The target was a glutathione-dependent formaldehyde-activating enzyme from Paracoccaceae: MATKTGHCLCGAVRITVQDTGHGLHACHCGTCRRWSGLSFVGFGVAGANLTIEGQESVACYTSSDWAERCFCRICGSTLWYHLTIPDQEHSHFIAAGLMDDLSGMVLETEMFIDRKPDAFAFAGETVKMTEADFLASVSAEPQDASPRE

The starting design was a 76-residue minibinder: GKNAEYNIAEMVALAIKFVKAIKAKRKARGEDSDDEEEEEEKLLAQFLLFLSYMYGLTPEEMAEIRREVLRELRAQ

Predicted complex (target, then binder):
């Protein structure tokens, strides 16, 4: 298990992560695009494996009853998405761009691939899920994680 | 995929807690749903999306968790 570090653009928010072997995942939905400037690429970290410094510089947008999307209040860097439910707020979906070194991390999945513009493509093999693929697996379209813009 | 760090039964338990916590929060605010089963399904879909980001769940795994959670919630 490797220790990895990262920080926002201005350095006010800094993280230390114990790598648990999870790869990178992309979301092409409209909510992620508006939040992060384009497709959001990140990885999940359980709270026991994550240390955050500079929390006073973290600002969060409460987008639903269950989650926040956070950014640095000084430089605007996209940071993470996390749940706000008691006993479940400790796991974070971290923006990959914060990391000092992404060596050894592989992009594994692309969610809502039907929402990705033709202007770009990620290299390598990924598991690709359309909105229809996700709906088939969960039988309903989520309101707040909606691929709608 | 790389799923050595999770257990389906644990995910089911977490999903049940998530759904119940949000329903309780909404009820405390006077925001009860007229269609409780629809609300549960929508909330569960949100949690499954979160789990897919955390652990890279396959569609099969998501469907299994969904079936077990709904079975538990509706056995009451």
């Amino acid at each position: 298990m490797a220790t990895k570090t990262g920080h926002c653009l201005c350095g006010a928010v800094r993280i230390t992560v114990q790598d648990t072997g999870h790869g990178l995942h992309a979301c092409h939905c409209g909510t992620c695009r508006r939040w992060s400037g384009l497709s959001f690429v990140g990885f999940g970290v359980a709270g026991a494996n994550l240390t955050i410094e500079g929390q006073e510089s973290v600002a969060c947008y409460t987008s639903s009853d269950w989650a926040e999307r956070c950014f640095c209040r000084i430089c605007g860097s996209t940071l993470w998405y996390h749940l706000t439910i008691p006993d479940q707020e400790h796991s974070h979906f971290i923006a990959a761009g914060l990391m000092d070194d992404l060596s050894g991390m592989v992009l594994e999945t692309e969610m809502f691939i039907d929402r990705k513009p033709d202007a770009f493509a990620f290299a390598g093999e990924t598991v690709k899920m359309t909105e229809a693929d996700f709906l088939a697996s969960v039988s309903a379209e989520p309101q707040d994680a909606s691929p709608r813009e | 995929g790389k799923n050595a760090e999770y257990n389906i039964a644990e995910m089911v338990a977490l999903a049940i807690k998530f759904v119940k916590a949000i329903k309780a929060k909404r009820k405390a605010r006077g925001e009860d749903s007229d269609d409780e089963e629809e609300e549960e399904e929508k909330l569960l879909a949100q949690f499954l999306l979160f789990l897919s980001y955390m652990y890279g769940l396959t569609p099969e795994e998501m469907a299994e968790i969904r079936r077990e959670v709904l079975r538990e919630l509706r056995a009451q």

The site stretched from the target's Asp65 and Trp66, across strands carrying Leu83, Phe93 and Met111, to a helix bearing Phe134 and Val138. The binder's first helix lay over the Asp65 end, its second crossed the strands, and its third met the target's helix. All structures and binding effects here were computed, and would need confirming by experiment. Each variant was compared with the baseline, the best design up to that point.

## Variant 1: Position 25

Replacing the binder's Lys25 with His was predicted to impair binding severely. Lysine had donated a hydrogen bond to the backbone of the target's Asp65, and the variant could not be placed reliably. A shorter, mostly neutral histidine may have been unable to supply that bond.

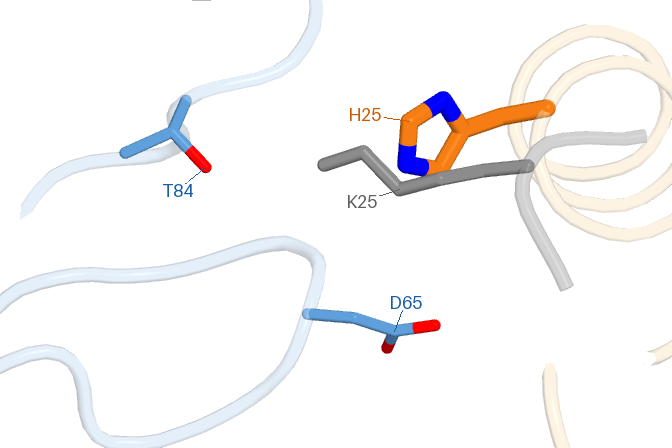
Lys25 to His near the target's Asp65 and Thr84, with the old side chain gray, the new one orange and target residues blue. These views use one predicted model apiece and draw its polar contacts as dashes; a bond that most other predictions lack is treated as absent in the text.

## Variant 2: Position 45

Ala45 to Gly was inferior by the score. Alanine had grazed the target's Phe134 and Val138, whereas glycine grazed only Phe134. Losing the methyl group probably cost a little packing, and glycine may also have loosened the second helix.

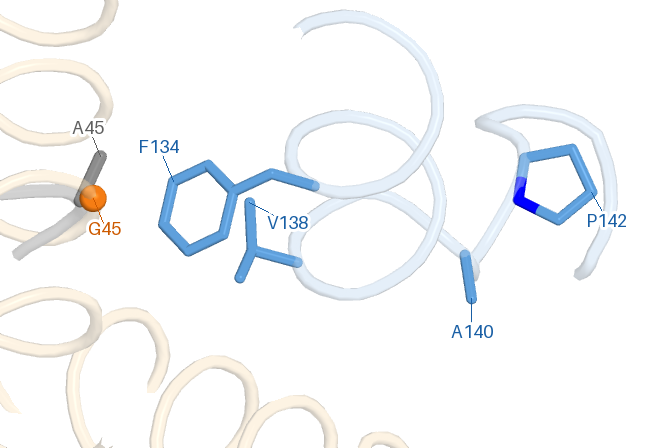
Ala45 to Gly, with the target's Phe134, Val138, Ala140 and Pro142.

## Variant 3: Position 18

Phe18 to Tyr brought a large predicted loss of binding. The first-helix phenylalanine had nestled against the target's Trp66, Leu83 and Ile85; with tyrosine, no dependable complex emerged. This hydrophobic patch may have had neither room nor a partner for a hydroxyl.

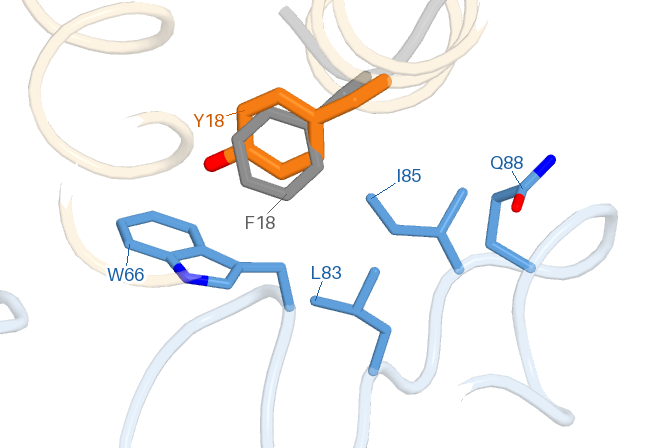
Phe18 to Tyr beside the target's Trp66, Leu83, Ile85 and Gln88.

## Variant 4: Positions 14, 48 and 53

Together, Leu14 to Phe, Leu48 to Phe and Tyr53 to Asp were far inferior by the score. The leucines had met the target's Gln88 and Val138, respectively, and the tyrosine its Cys27, Phe93 and Met111. The variant's position was uncertain. Burying a charge where a ring had sat seemed costly, but either bulky phenylalanine could have contributed.

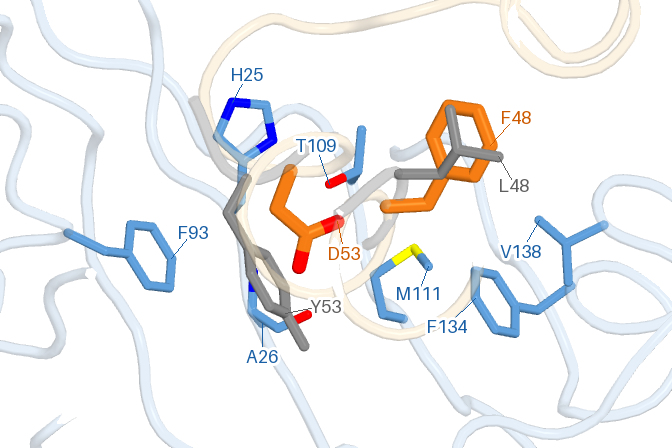
Tyr53 to Asp and Leu48 to Phe, laid onto the earlier pose, near the target's Phe93, Met111, Phe134 and Val138.

## Variant 5: Position 18

Phe18 to Trp was predicted to impair binding greatly. As with tyrosine, the model found no convincing arrangement to succeed the packing on the target's Trp66, Leu83 and Ile85. Both results suggested a space that fitted phenylalanine closely and resisted anything larger.

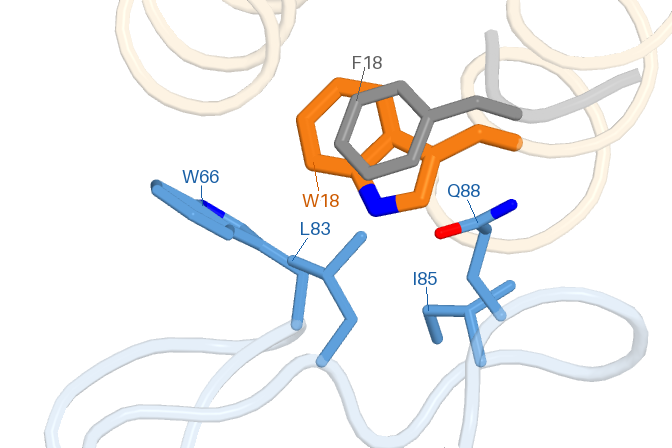
Phe18 to Trp among the target's Trp66, Leu83, Ile85 and Gln88.

## Variant 6: Positions 5 and 49

Glu5 to Ile with Leu49 to Glu was inferior by the score. Position 5, previously free, brushed the target's Thr20. Position 49 kept the target's Phe112 and Phe134 but lost Met111, and the binder shifted, losing its Leu14 backbone bond to the target's Gln88. A carboxylate among aromatic rings was a plausible cause, though it was not tested alone.

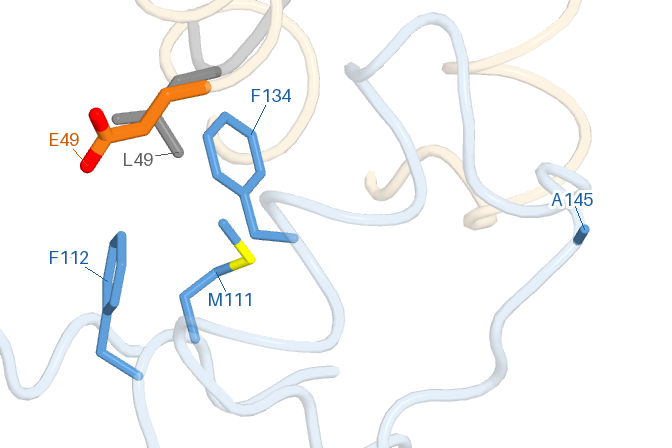
Leu49 to Glu, with the target's Met111, Phe112 and Phe134.

## Variant 7: Position 59

Pro59 to Leu was predicted to improve binding. In the third helix, proline had only skimmed the target's Ser137, while leucine settled against both Ser137 and Met129. Its longer reach probably added useful packing. This variant became the baseline.

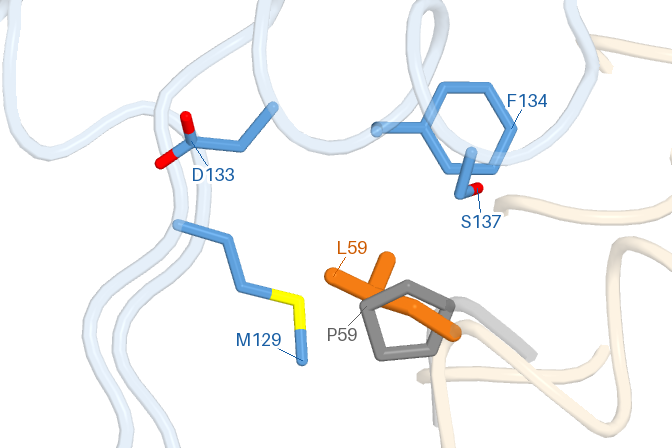
Pro59 to Leu facing the target's Met129, Asp133, Phe134 and Ser137.

## Variant 8: Position 54

With Met54 to Leu, the design was far inferior by the score. Methionine had lain against the target's Gly44, Val45, Ser91 and His92, and leucine yielded no trustworthy placement. Both are hydrophobic, so the difference may have lain in shape, with a flexible thioether fitting where a branched chain could not.

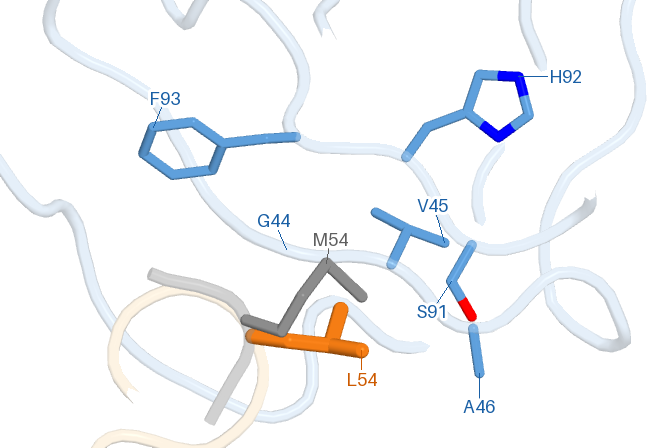
Met54 to Leu near the target's Gly44, Val45, Ser91 and His92.

## Variant 9: Position 46

Gln46 to Leu was predicted to impair binding sharply. Glutamine had rested on the target's Trp66, and the variant's binding mode was unresolved. That contact did not explain the result, since leucine can also pack on tryptophan.

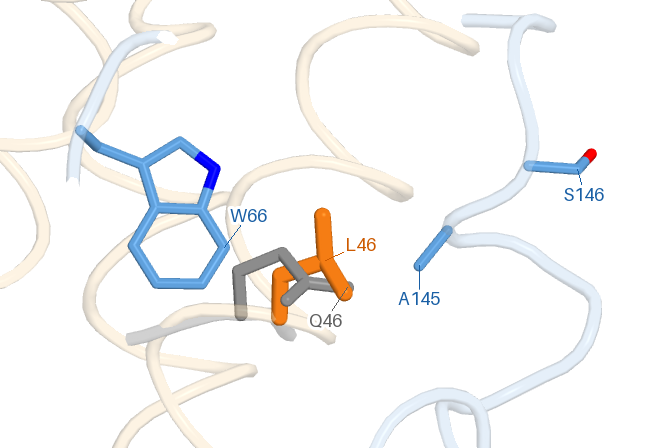
Gln46 to Leu beside the target's Trp66.

## Variant 10: Position 29

Arg29 to Glu proved inferior by the score. Arginine had formed a salt bridge with the target's Asp65, while glutamate made no lasting contact, as might be expected of like charges. The binder's Phe50 gained the target's Ser91, but its Leu14 and Ile22 left the target's Gln88 and Asp65, respectively.

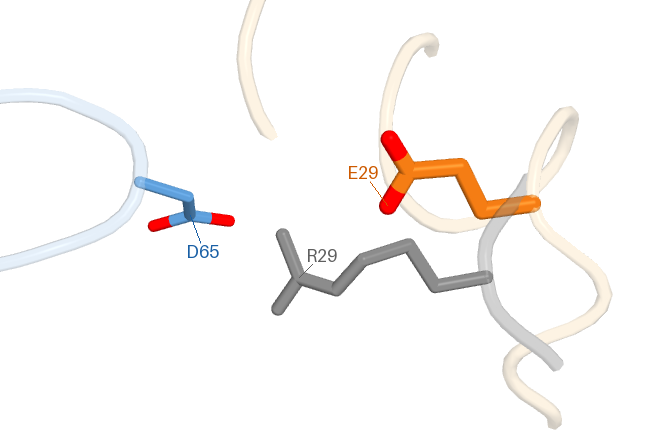
Arg29 to Glu, shown with the target's Asp65.

## Variant 11: Positions 2, 46 and 54

Combining Lys2 to Asn, Gln46 to Leu and Met54 to Gln was predicted to impair binding greatly. In a shifted pose, Asn2 brushed the target's Gly21 and Leu46 still covered its Trp66. Gln54 bonded to the backbone of the target's Val45 and His90, but lacked methionine's packing on Ser91 and His92. The new bonds did not rescue a design that also carried Leu46, already unfavorable alone.

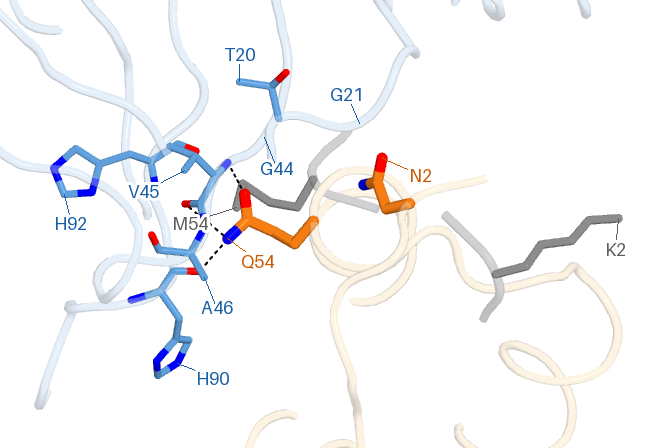
Met54 to Gln and Lys2 to Asn, with the target's Gly21, Gly44, Val45, His90 and His92.

## Variant 12: Positions 25 and 49

Lys25 to Ile plus Leu49 to Ile was far inferior by the score, with no credible complex. Isoleucine could not reproduce lysine's hydrogen bond to the target's Asp65, and its branching may have disturbed the fit leucine had against the target's Phe112 and Phe134. The two effects could not be separated.

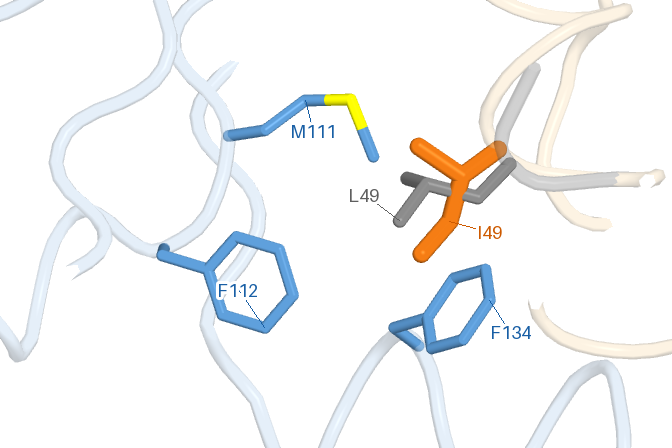
Leu49 to Ile near the target's Met111, Phe112 and Phe134.

## Variant 13: Positions 47 and 59

Phe47 to Leu with Leu59 to Pro was predicted to impair binding. Phenylalanine had covered the target's Leu83 and Gln88, whereas leucine scarcely reached Leu83. Proline kept the target's Met129 but lost Ser137. Because this undid the earlier favorable replacement, the effect of Leu47 itself remained unclear.

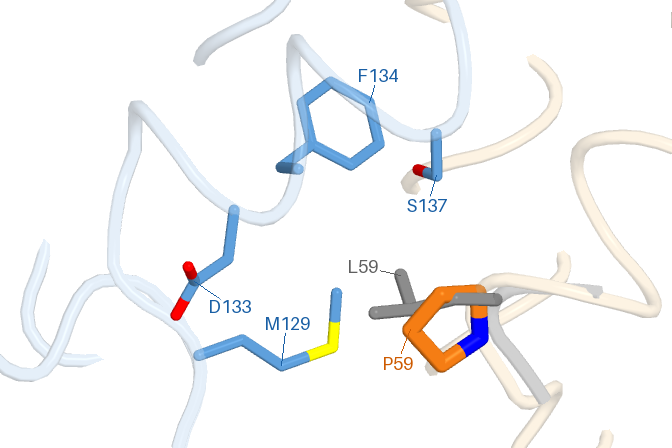
Leu59 to Pro opposite the target's Met129 and Ser137.

## Variant 14: Positions 25, 26 and 59

Lys25 to Ser, Arg26 to Phe and Leu59 to Ile were together far inferior by the score. Both a hydrogen bond and a salt bridge to the target's Asp65 disappeared, and Ile59 held the target's Ser137 without Met129. Removing two positive charges beside an aspartate was a likely, though unproven, explanation.

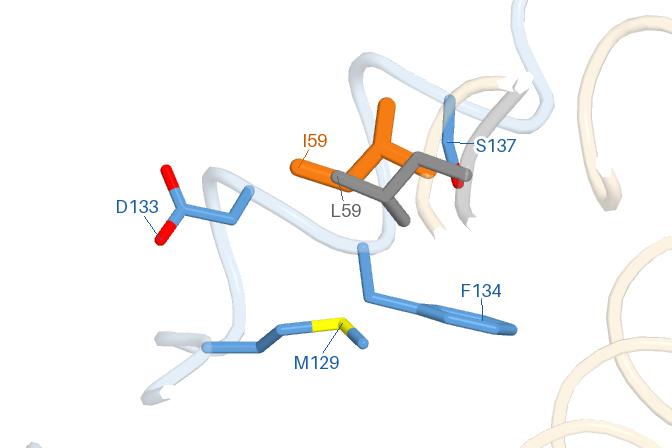
Leu59 to Ile, with the target's Met129, Asp133, Phe134 and Ser137.

## Variant 15: Positions 41 and 51

Glu41 to Asp with Leu51 to Gln was predicted to improve binding greatly. Neither original residue had a steady contact, and afterward only Asp41 grazed the target, at Val138. The pose shifted, bringing the binder's Phe50, Tyr53 and Ala63 onto the target's Ser91, His25 and Ser137, respectively, while the binder's Phe47 left the target's Leu83. The benefit was probably indirect and could not be assigned to either replacement. Both entered the baseline.

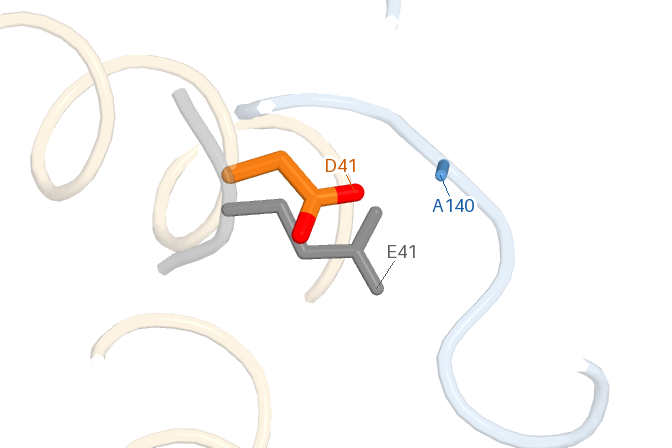
Glu41 to Asp, shown with the target's Ala140.

## Variant 16: Positions 18 and 47

A severe predicted loss of binding followed Phe18 to Leu with Phe47 to Asn, and the variant had no reliable placement. Phe47 had by now only brushed the target's Gln88, while Phe18 still engaged its Trp66, Leu83 and Ile85. The result was consistent with a need for phenylalanine's shape at 18, although Asn47 may have contributed.

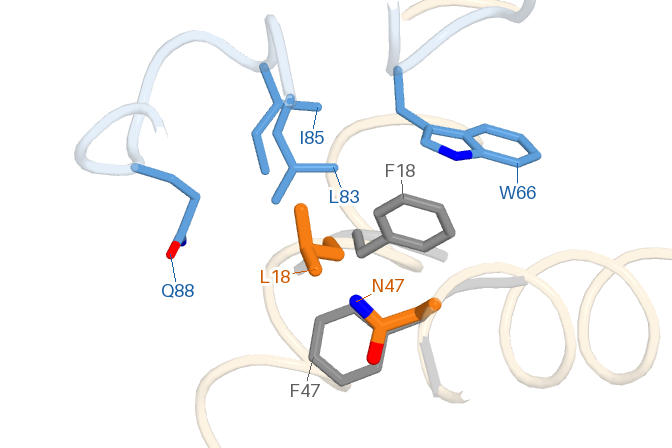
Phe18 to Leu and Phe47 to Asn near the target's Trp66, Leu83, Ile85 and Gln88.

## Variant 17: Positions 2, 49 and 59

Lys2 to Asp, Leu49 to Arg and Leu59 to Met were jointly far inferior by the score. Position 2 stayed clear of the target. Arg49 lost the target's Met111 and approached its similarly charged Arg69, while Met59 kept leucine's packing but lost a backbone bond to the target's Ser137. Repulsion at a hydrophobic position may have been part of the cost.

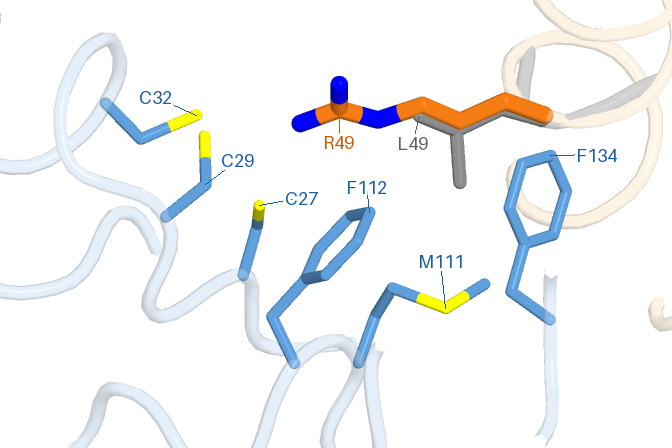
Leu49 to Arg, with the target's Met111, Phe112 and Phe134.

## Variant 18: Positions 52, 60 and 63

Ser52 to Arg, Glu60 to Asn and Ala63 to Arg were together superior by the score. Position 52 gave up faint contacts with the target's His25 and Met111. Previously unengaged, position 60 now met the target's Pro142 and bonded to its Gln143 backbone. Where alanine had simply touched the target's Ser137, Arg63 bonded to that backbone and lay along Val138, Ala140, Glu141 and Pro142.

As the pose shifted, some second-helix contacts were lost and others gained. The wider grip on the target's loop probably helped, though no replacement was isolated, and all three were kept.

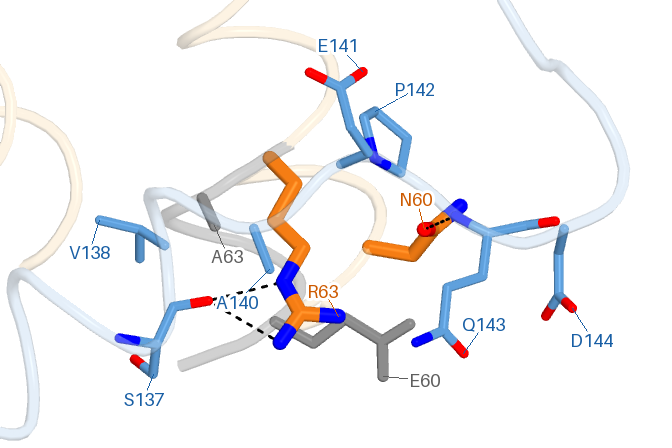
Ala63 to Arg and Glu60 to Asn along the target's Ser137, Val138, Glu141, Pro142 and Gln143.

## The resulting design

The best design overall carried Asp41, Gln51, Arg52, Leu59, Asn60 and Arg63. It was far superior to the start by the score, and its interface was modelled with confidence.

Its sequence was: GKNAEYNIAEMVALAIKFVKAIKAKRKARGEDSDDEEEEEDKLLAQFLLFQRYMYGLTLNEMREIRREVLRELRAQ

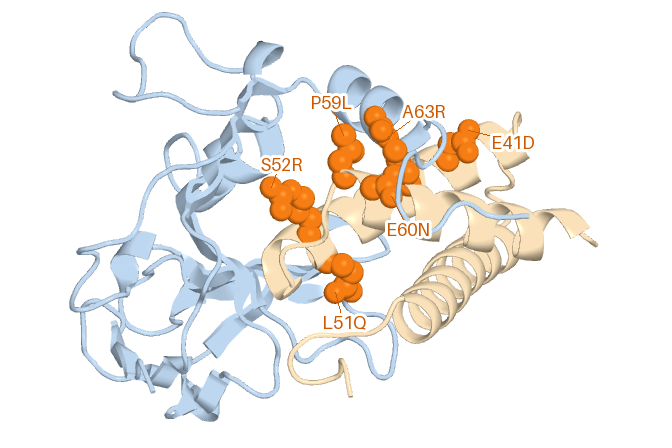
The final complex, with the target pale blue, the binder pale orange and side chains differing from the start as orange spheres.

## What the target favored

The predictions favored a close hydrophobic fit, with the binder's Phe18 on the target's Trp66, Leu83 and Ile85, and the binder's Met54 against the target's Gly44, Val45 and Ser91. Even conservative replacements fared badly at both. In the second helix, Ala45 and Gln46 were worth keeping, while the rings of Phe50 and Tyr53 covered the target's strands and Leu49 met its Met111 and Phe134.

The target's Asp65 appeared to want long, positive side chains at binder positions 25, 26 and 29. At the other end, the predictions favored leucine at 59 against the target's Ser137 and, as part of a combined change, hydrogen-bonding Asn60 and Arg63 along the following loop. Asp41 and Gln51 were favored as a pair despite making almost no contact.

The choices to avoid were larger rings at 18, glycine at 45, leucine at 46 or 54, and loss of positive charge near the target's Asp65. Charges at binder positions 49 and 53 also looked unfavorable, although that evidence came only from combined replacements.